Our target was a bacterial MbtH-like domain-containing protein, with this sequence: MNNPFERDDIHYYALVNGEGQYSMWPTTIEVPEGWSVAHGPSDRQSCVEFIEHTWTDMRPKSLIDAMEGTTSSPPE

We started from this antibody Fv, numbered sequentially along each chain: VH: EVQLVESGGGLVQPGGSLRLSCAASGFTFSDYYMNWVRQAPGKGLEWVSWIKDDGSETYYADSVKGRFTISRDNAKNSLSLQMNSLRDEDTAVYYCARSSGLSGDFGLAVWGQGTTVTVSS VL: DIQMTQSPSSVSASVGDRVTITCRASQGILNFLAWYQQKPGKAPKFLIYAAFPLASGVPSRFSGSGSGTDFTLTISSLQPEDFATYYCLQAFDSPFTFGGGTKVEIK

Predicted complex (target, then binder):
């Protein structure tokens, strides 16, 4: 991967929001309102791997709740 | 106060060469990755190339690889694009762009006004 | 290469309308997505970085959302100065790629 985001001198957080969505964030920038640190500080690869392992359903929580509330089948 | 100014555009025949320059001011040029982006007439934006802050690494879009060379002179606050073997499809406005932050993760924050390259017989 | 599919290609709307523009990435890009506004004859203007925060000086009627593959730019109440073409850019992996653009026209 030939990307400037692979710098050894840059550390990241993995952030999570109230919808259970994840983001990458450089540690040198203030964490935005509505997001919490879920992992890090660490290198880019470690944070990406954390997110990939942890965020397996990428739908926002509000959508998941709505679909599960509307997809129940009555018993036969 | 942060400024990027492109120059060196012009009319050139297919197979010709042209060198674009970008003069940077208002920020510490040597701290940032720099980019070229182009836009053909009536078309969308196409990323062309980036160069690392110290000049040690570069990357090119497949459409220009082997024909274009990005370079920088940090002592002169200058970014360059050497364009060889030019084709009709290289006709575009060429923008110089600075990365957002030191890492570049969040896109291209500062843009010049562009310089026009026309390749026609 | 990561393909960015932007829709719609154009939209015609009235002042005060809510306008929604989407970008879909061909693979996960986390939040490494930016949005740009471009007016005719001008360089693109940085609107949104990291999928959701507004760039400096951008009016609050603009908002960004999404992470992973599906991203949205919303203009909550369209103003006459919002006539422009809008682009997304992924900066997750090289080569960086733009969406095809969305032209927003004011009636």

Every structure and change in binding here was predicted by computation, not measured.

The first step was heavy-chain S100L, in CDR-H3, where the serine had no lasting contact with the target. With this mutation made, binding was predicted to be far better, and the variant became our reference, the best design so far. The leucine only grazed target Ile29, but heavy-chain Phe106 gained contacts with target Tyr12 and Met24. The benefit may therefore have come partly from settling the surrounding loop.

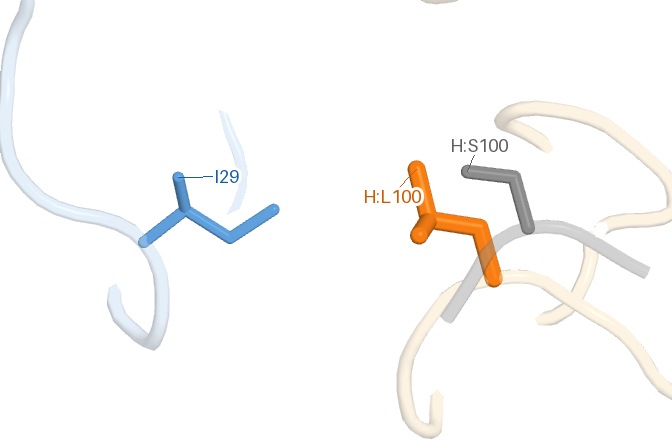
Heavy-chain S100L beside target Ile29, with the old side chain gray, the new one orange and the target blue. Here and below, any dashes link polar atoms that lie close in one sampled model; the text follows the consensus of the predictions, so the two can differ.

Step two was heavy-chain D105L. This CDR-H3 aspartate lay against target Phe5 and Tyr12, hydrogen-bonded to that tyrosine and formed a salt bridge with target Arg44. The variant's affinity was estimated to be far below the reference's. No reliable bound structure emerged, but leucine can make neither polar interaction, which probably explained the loss.

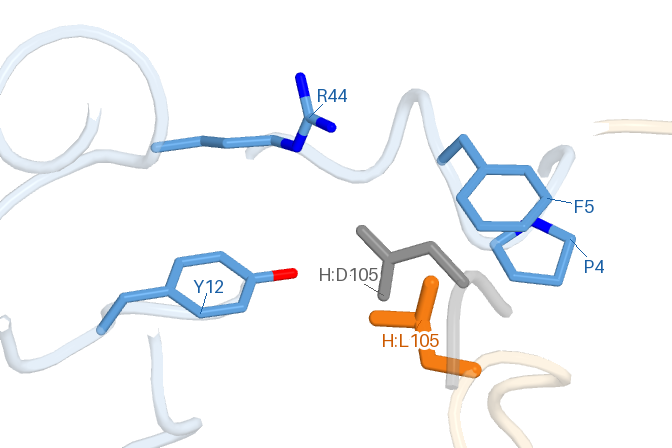
Heavy-chain D105L with target Pro4, Phe5, Tyr12 and Arg44.

Step three paired heavy-chain F106Y with light-chain A50M. The phenylalanine rested on target Tyr12, Met24, Trp25 and Pro26, while the CDR-L2 alanine just brushed Trp25. On this prediction, the pair made binding much weaker. The antibody could not be placed with confidence. An added hydroxyl or a longer side chain might have crowded this patch, but we could not separate the two.

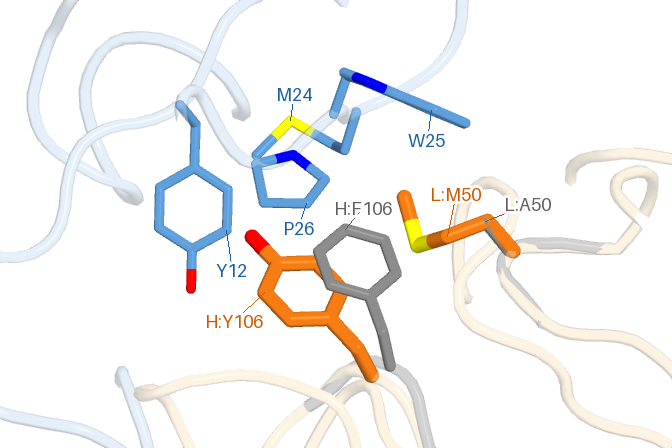
Heavy-chain F106Y and light-chain A50M, laid onto the earlier pose, with target Tyr12, Met24, Trp25 and Pro26.

Next came heavy-chain S103M, at a CDR-H3 serine that sat against target Tyr12. In short, it seemed to hurt predicted binding badly. There was no trustworthy pose to inspect, so I can only suggest that methionine was too long for the space.

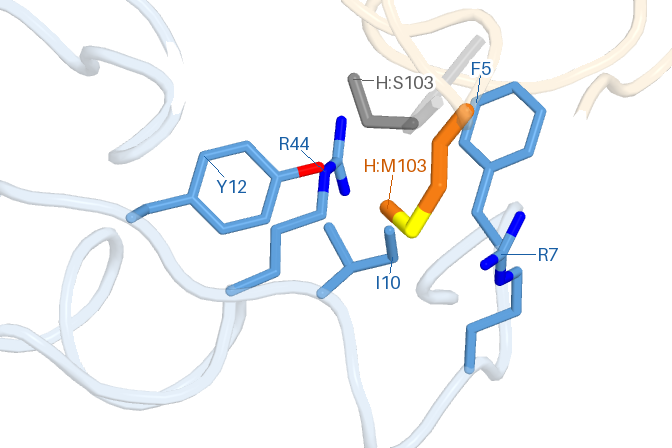
Heavy-chain S103M, laid onto the earlier pose, with target Phe5, Arg7, Ile10, Tyr12 and Arg44.

Step five took us to CDR-L2 and light-chain P53A, where the proline leaned on target Trp25. The modelled interface was plausibly much more stable, and this became the reference, carrying S100L with it. The alanine kept the Trp25 contact, light-chain Tyr49 and Ala50 now settled against the same ring, and heavy-chain Leu100 closed on target Ile29. Removing the rigid proline may have let the loop fit the tryptophan more snugly.

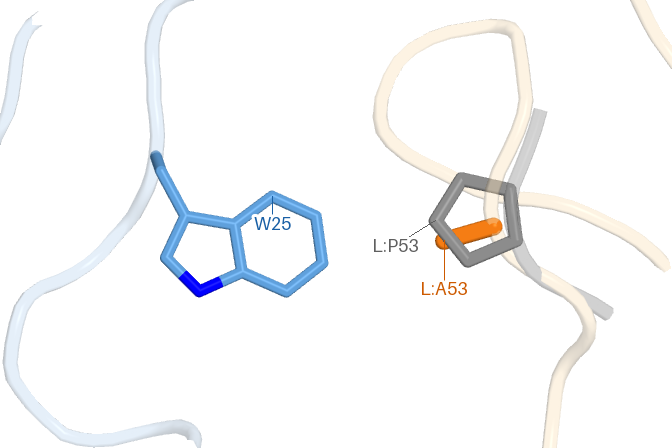
Light-chain P53A with target Trp25.

Step six was light-chain D93S, in CDR-L3, where the aspartate only skimmed target Asn2 and Asn3. With that change, binding was expected to be comparable, so the reference stayed. The serine rested against Asn2, and the negative charge had apparently been contributing little.

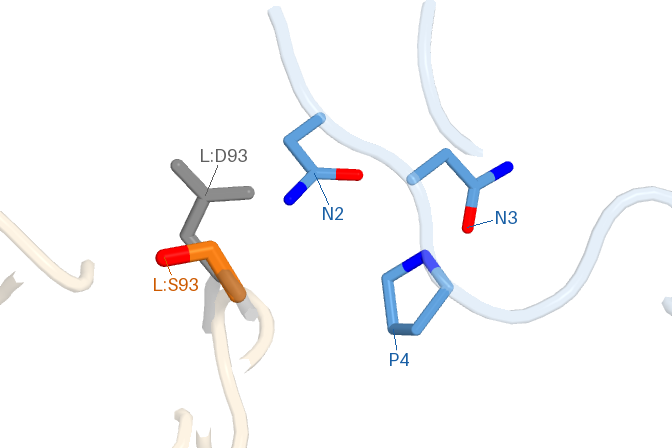
Light-chain D93S with target Asn2, Asn3 and Pro4.

In step seven, light-chain F32Y altered a CDR-L1 ring that touched target Tyr12, Met24 and Arg44. Its estimated affinity was far lower than that of the reference. The tyrosine hydrogen-bonded to Arg44 and still met Met24, but lost Tyr12. Notice that a new hydrogen bond need not be a net gain: the hydroxyl may have been costly to bury, or may have shifted the ring.

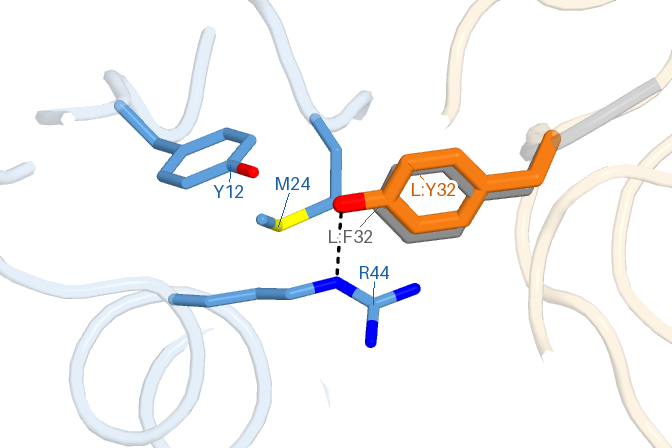
Light-chain F32Y with target Tyr12, Met24 and Arg44.

Step eight combined light-chain F52I and S94F. The CDR-L2 phenylalanine lay against target Trp25, Pro32 and Trp35, and the CDR-L3 serine lightly touched target Asn2 and Pro4. Together, the mutations were predicted to make binding far weaker. No dependable complex came out. Losing a flat ring among the tryptophans could have been responsible, as could new bulk near the target's N-terminus.

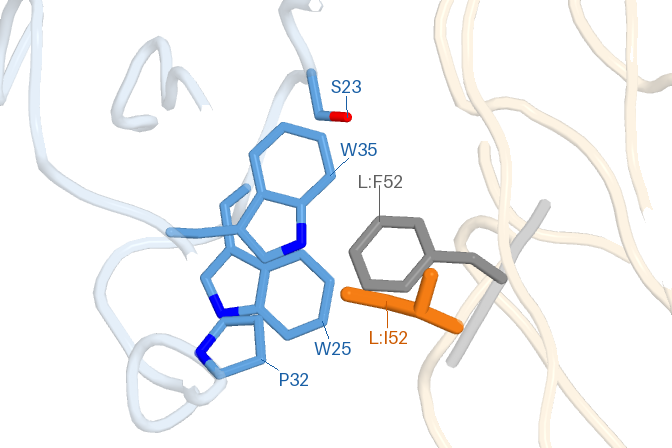
Light-chain F52I with target Ser23, Trp25, Pro32 and Trp35.

Step nine was heavy-chain L100W, at the leucine that by now rested on target Ile29. The quick reading of the prediction was that it hurt binding. Tryptophan still reached Ile29, while heavy-chain Tyr33 lost target Arg7 and light-chain Leu30 gained target Met24. Those contacts gave no clear explanation, though a medium-sized hydrophobic side chain may simply have fitted best.

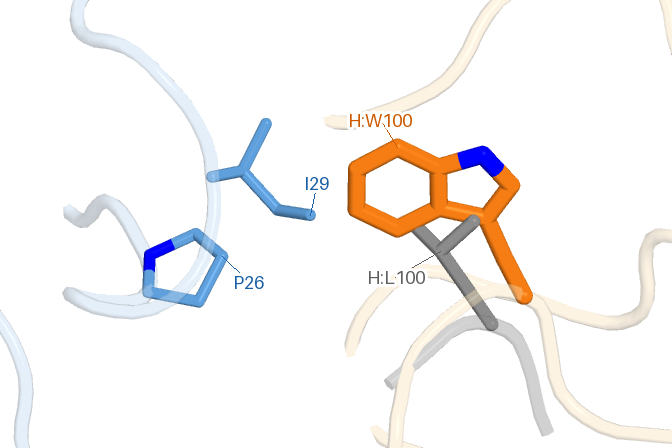
Heavy-chain L100W with target Pro26 and Ile29.

Step ten, light-chain F32G, returned to the ring lying among target Tyr12, Met24 and Arg44. The computed interface looked far less stable. Glycine held no steady contact, and neighbours loosened too: heavy-chain Phe106 left Tyr12, and light-chain Asn31 no longer packed against Met24. Taken with the tyrosine result, this suggested a need for a large, entirely nonpolar side chain.

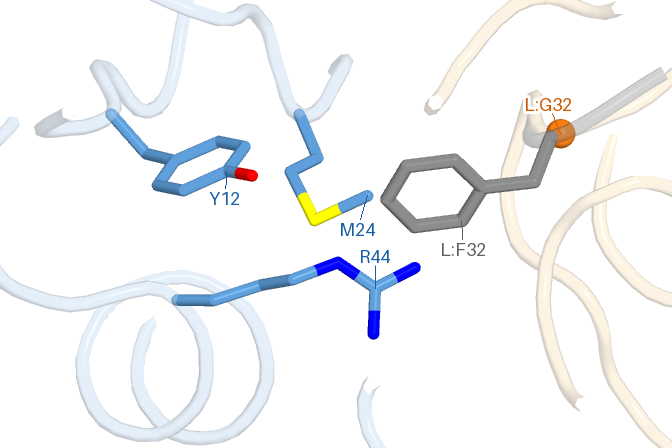
Light-chain F32G with target Tyr12, Met24 and Arg44.

Step eleven made heavy-chain D105L on the current reference, where the aspartate still touched target Phe5, hydrogen-bonded to Tyr12 and paired with Arg44. With leucine there, binding was predicted to be far poorer. Again no convincing pose was found, so the alanine at light-chain 53 apparently could not make up for those polar bonds.

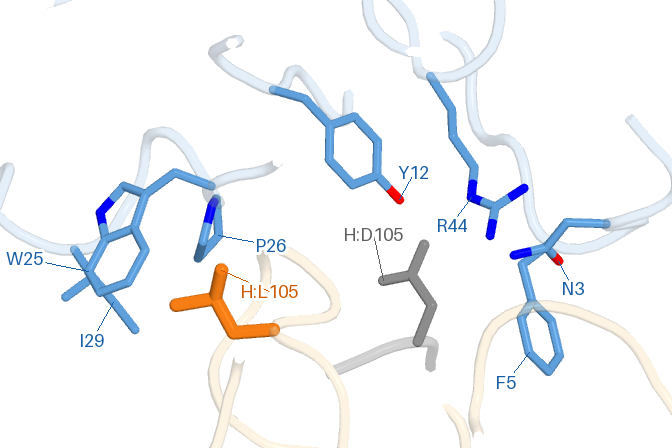
Heavy-chain D105L, laid onto the earlier pose, with target residues including Phe5, Tyr12 and Arg44.

Step twelve was light-chain A50G, at an alanine that sat against target Trp25. The variant's affinity was estimated to be close to that of the reference, which we kept. Glycine only grazed the tryptophan, and several nearby contacts were traded. The methyl group seemed dispensable, or its loss was offset by those shifts.

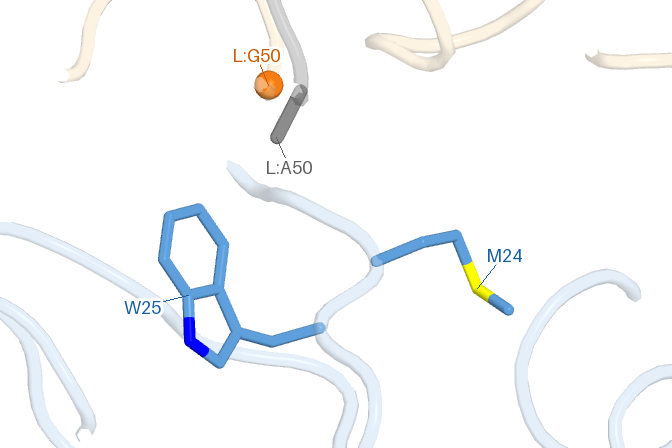
Light-chain A50G with target Met24 and Trp25.

Step thirteen, light-chain A53M, changed another alanine resting on target Trp25. On this prediction, it made binding weaker. Methionine kept Trp25 and also reached target Pro32, but heavy-chain Phe106 lost target Tyr12 and Met24, and light-chain Phe32 lost Tyr12 as well. The longer side chain may have won its extra contact by nudging the central rings out of place.

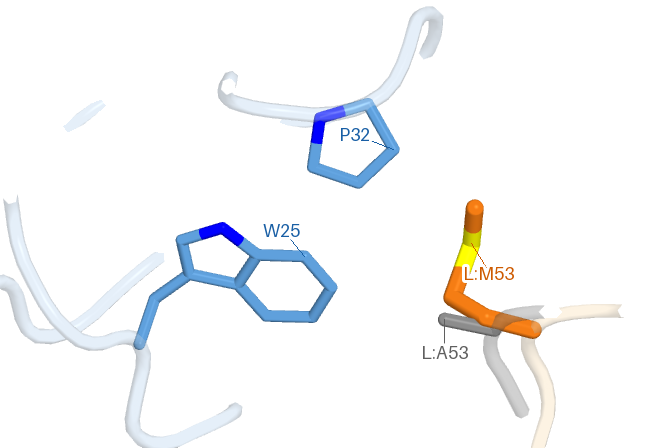
Light-chain A53M with target Trp25 and Pro32.

In step fourteen, heavy-chain L102K replaced a CDR-H3 leucine that brushed target Arg7 and Ile10. Put briefly, it seemed neutral for predicted binding, and the reference stood. Lysine kept only a faint touch on Ile10. The position was probably exposed enough to leave the charge in water.

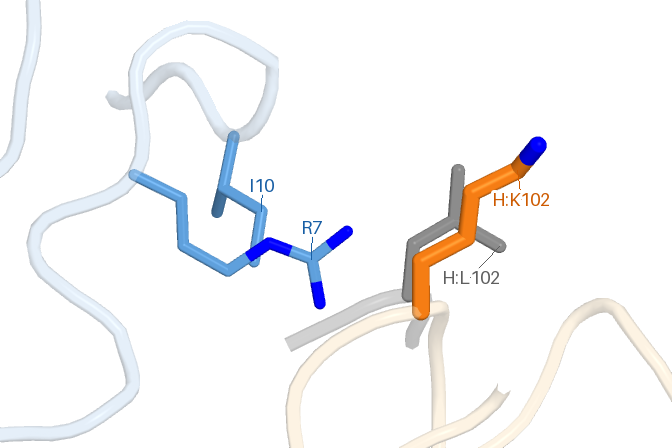
Heavy-chain L102K with target Arg7 and Ile10.

Step fifteen combined light-chain A91D and D93S in CDR-L3. The alanine had marginal contact with target Arg44, as did the aspartate with target Asn2 and Asn3. The modelled interface was plausibly more stable, and both mutations entered the reference. Light-chain Asp91 hydrogen-bonded through its backbone to Arg44, while Ser93 had no steady partner. Heavy-chain Leu102 and Ser103 gained contacts with target His11 and Tyr12, respectively. Since D93S alone had been neutral on the same reference, A91D probably drove the gain. A negative charge near the arginine could have helped, although no salt bridge from it appeared.

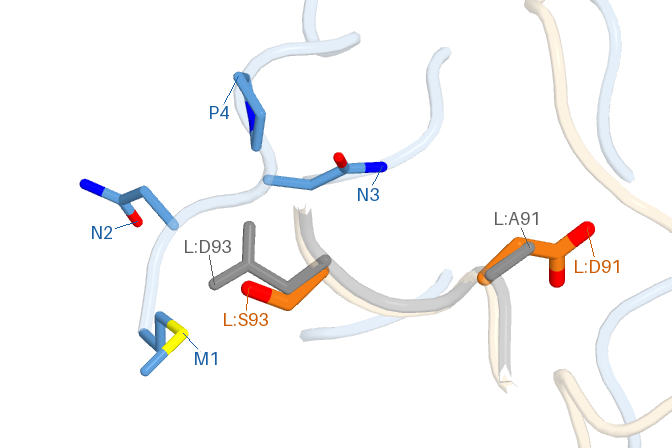
Light-chain A91D and D93S with target Met1, Asn2, Asn3 and Pro4.

Step sixteen was heavy-chain D105F, at the aspartate that held target Tyr12 by packing and a hydrogen bond, and Arg44 by a salt bridge. With this mutation, binding was expected to be far poorer. The bound arrangement was left uncertain, but a ring seemed no more able than leucine to stand in for the carboxylate.

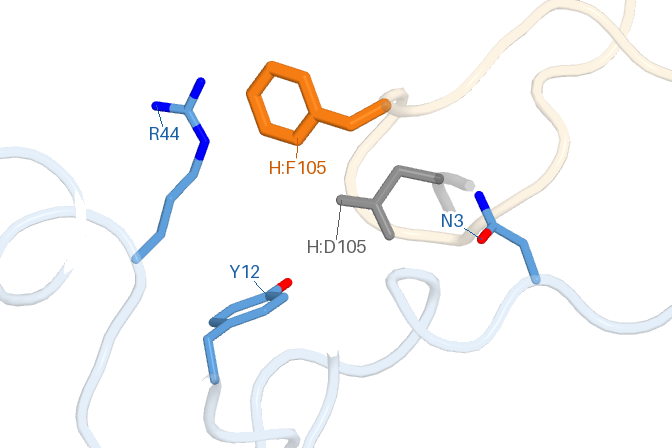
Heavy-chain D105F with target Asn3, Tyr12 and Arg44.

The best design overall was therefore the one from step fifteen, carrying heavy-chain S100L and light-chain P53A, A91D and D93S. It was predicted to bind far better than the start, with a confidently modelled interface.

This was its sequence: VH: EVQLVESGGGLVQPGGSLRLSCAASGFTFSDYYMNWVRQAPGKGLEWVSWIKDDGSETYYADSVKGRFTISRDNAKNSLSLQMNSLRDEDTAVYYCARSLGLSGDFGLAVWGQGTTVTVSS VL: DIQMTQSPSSVSASVGDRVTITCRASQGILNFLAWYQQKPGKAPKFLIYAAFALASGVPSRFSGSGSGTDFTLTISSLQPEDFATYYCLQDFSSPFTFGGGTKVEIK

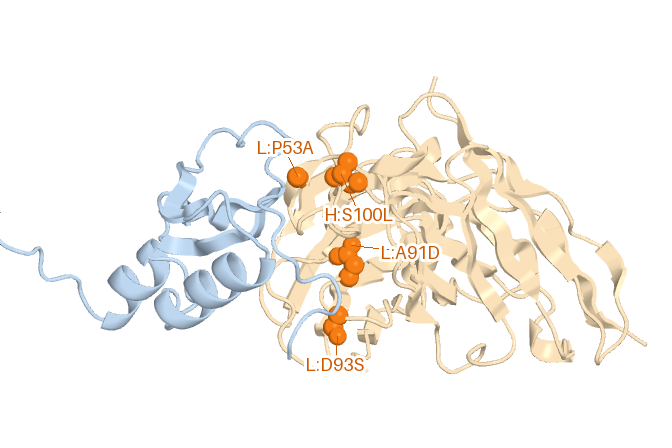
The whole final complex, with the target pale blue, the binder pale orange and the side chains that differ from the start as orange spheres.

So what did this target want from a binder? The predictions favored a nonpolar aromatic core, with heavy-chain Phe106 and light-chain Phe32 covering target Tyr12 and Met24. Beside it, they favored aspartate at heavy-chain 105, bonding to target Tyr12 and Arg44, and probably a second aspartate at light-chain 91. Around target Trp25, they favored a small alanine at light-chain 53 next to the ring of light-chain Phe52, although Phe52 and Phe106 were each changed only alongside another mutation. Leucine suited heavy-chain 100, facing target Ile29, and a small serine suited heavy-chain 103.

Heavy-chain 102 and light-chain 93 each tolerated a substitution, and light-chain 50 tolerated glycine. The things to avoid, by these predictions, were a hydrophobic residue at heavy-chain 105, adding a hydroxyl to the ring at light-chain 32 or removing that ring, and oversized side chains at heavy-chain 100, heavy-chain 103 and light-chain 53.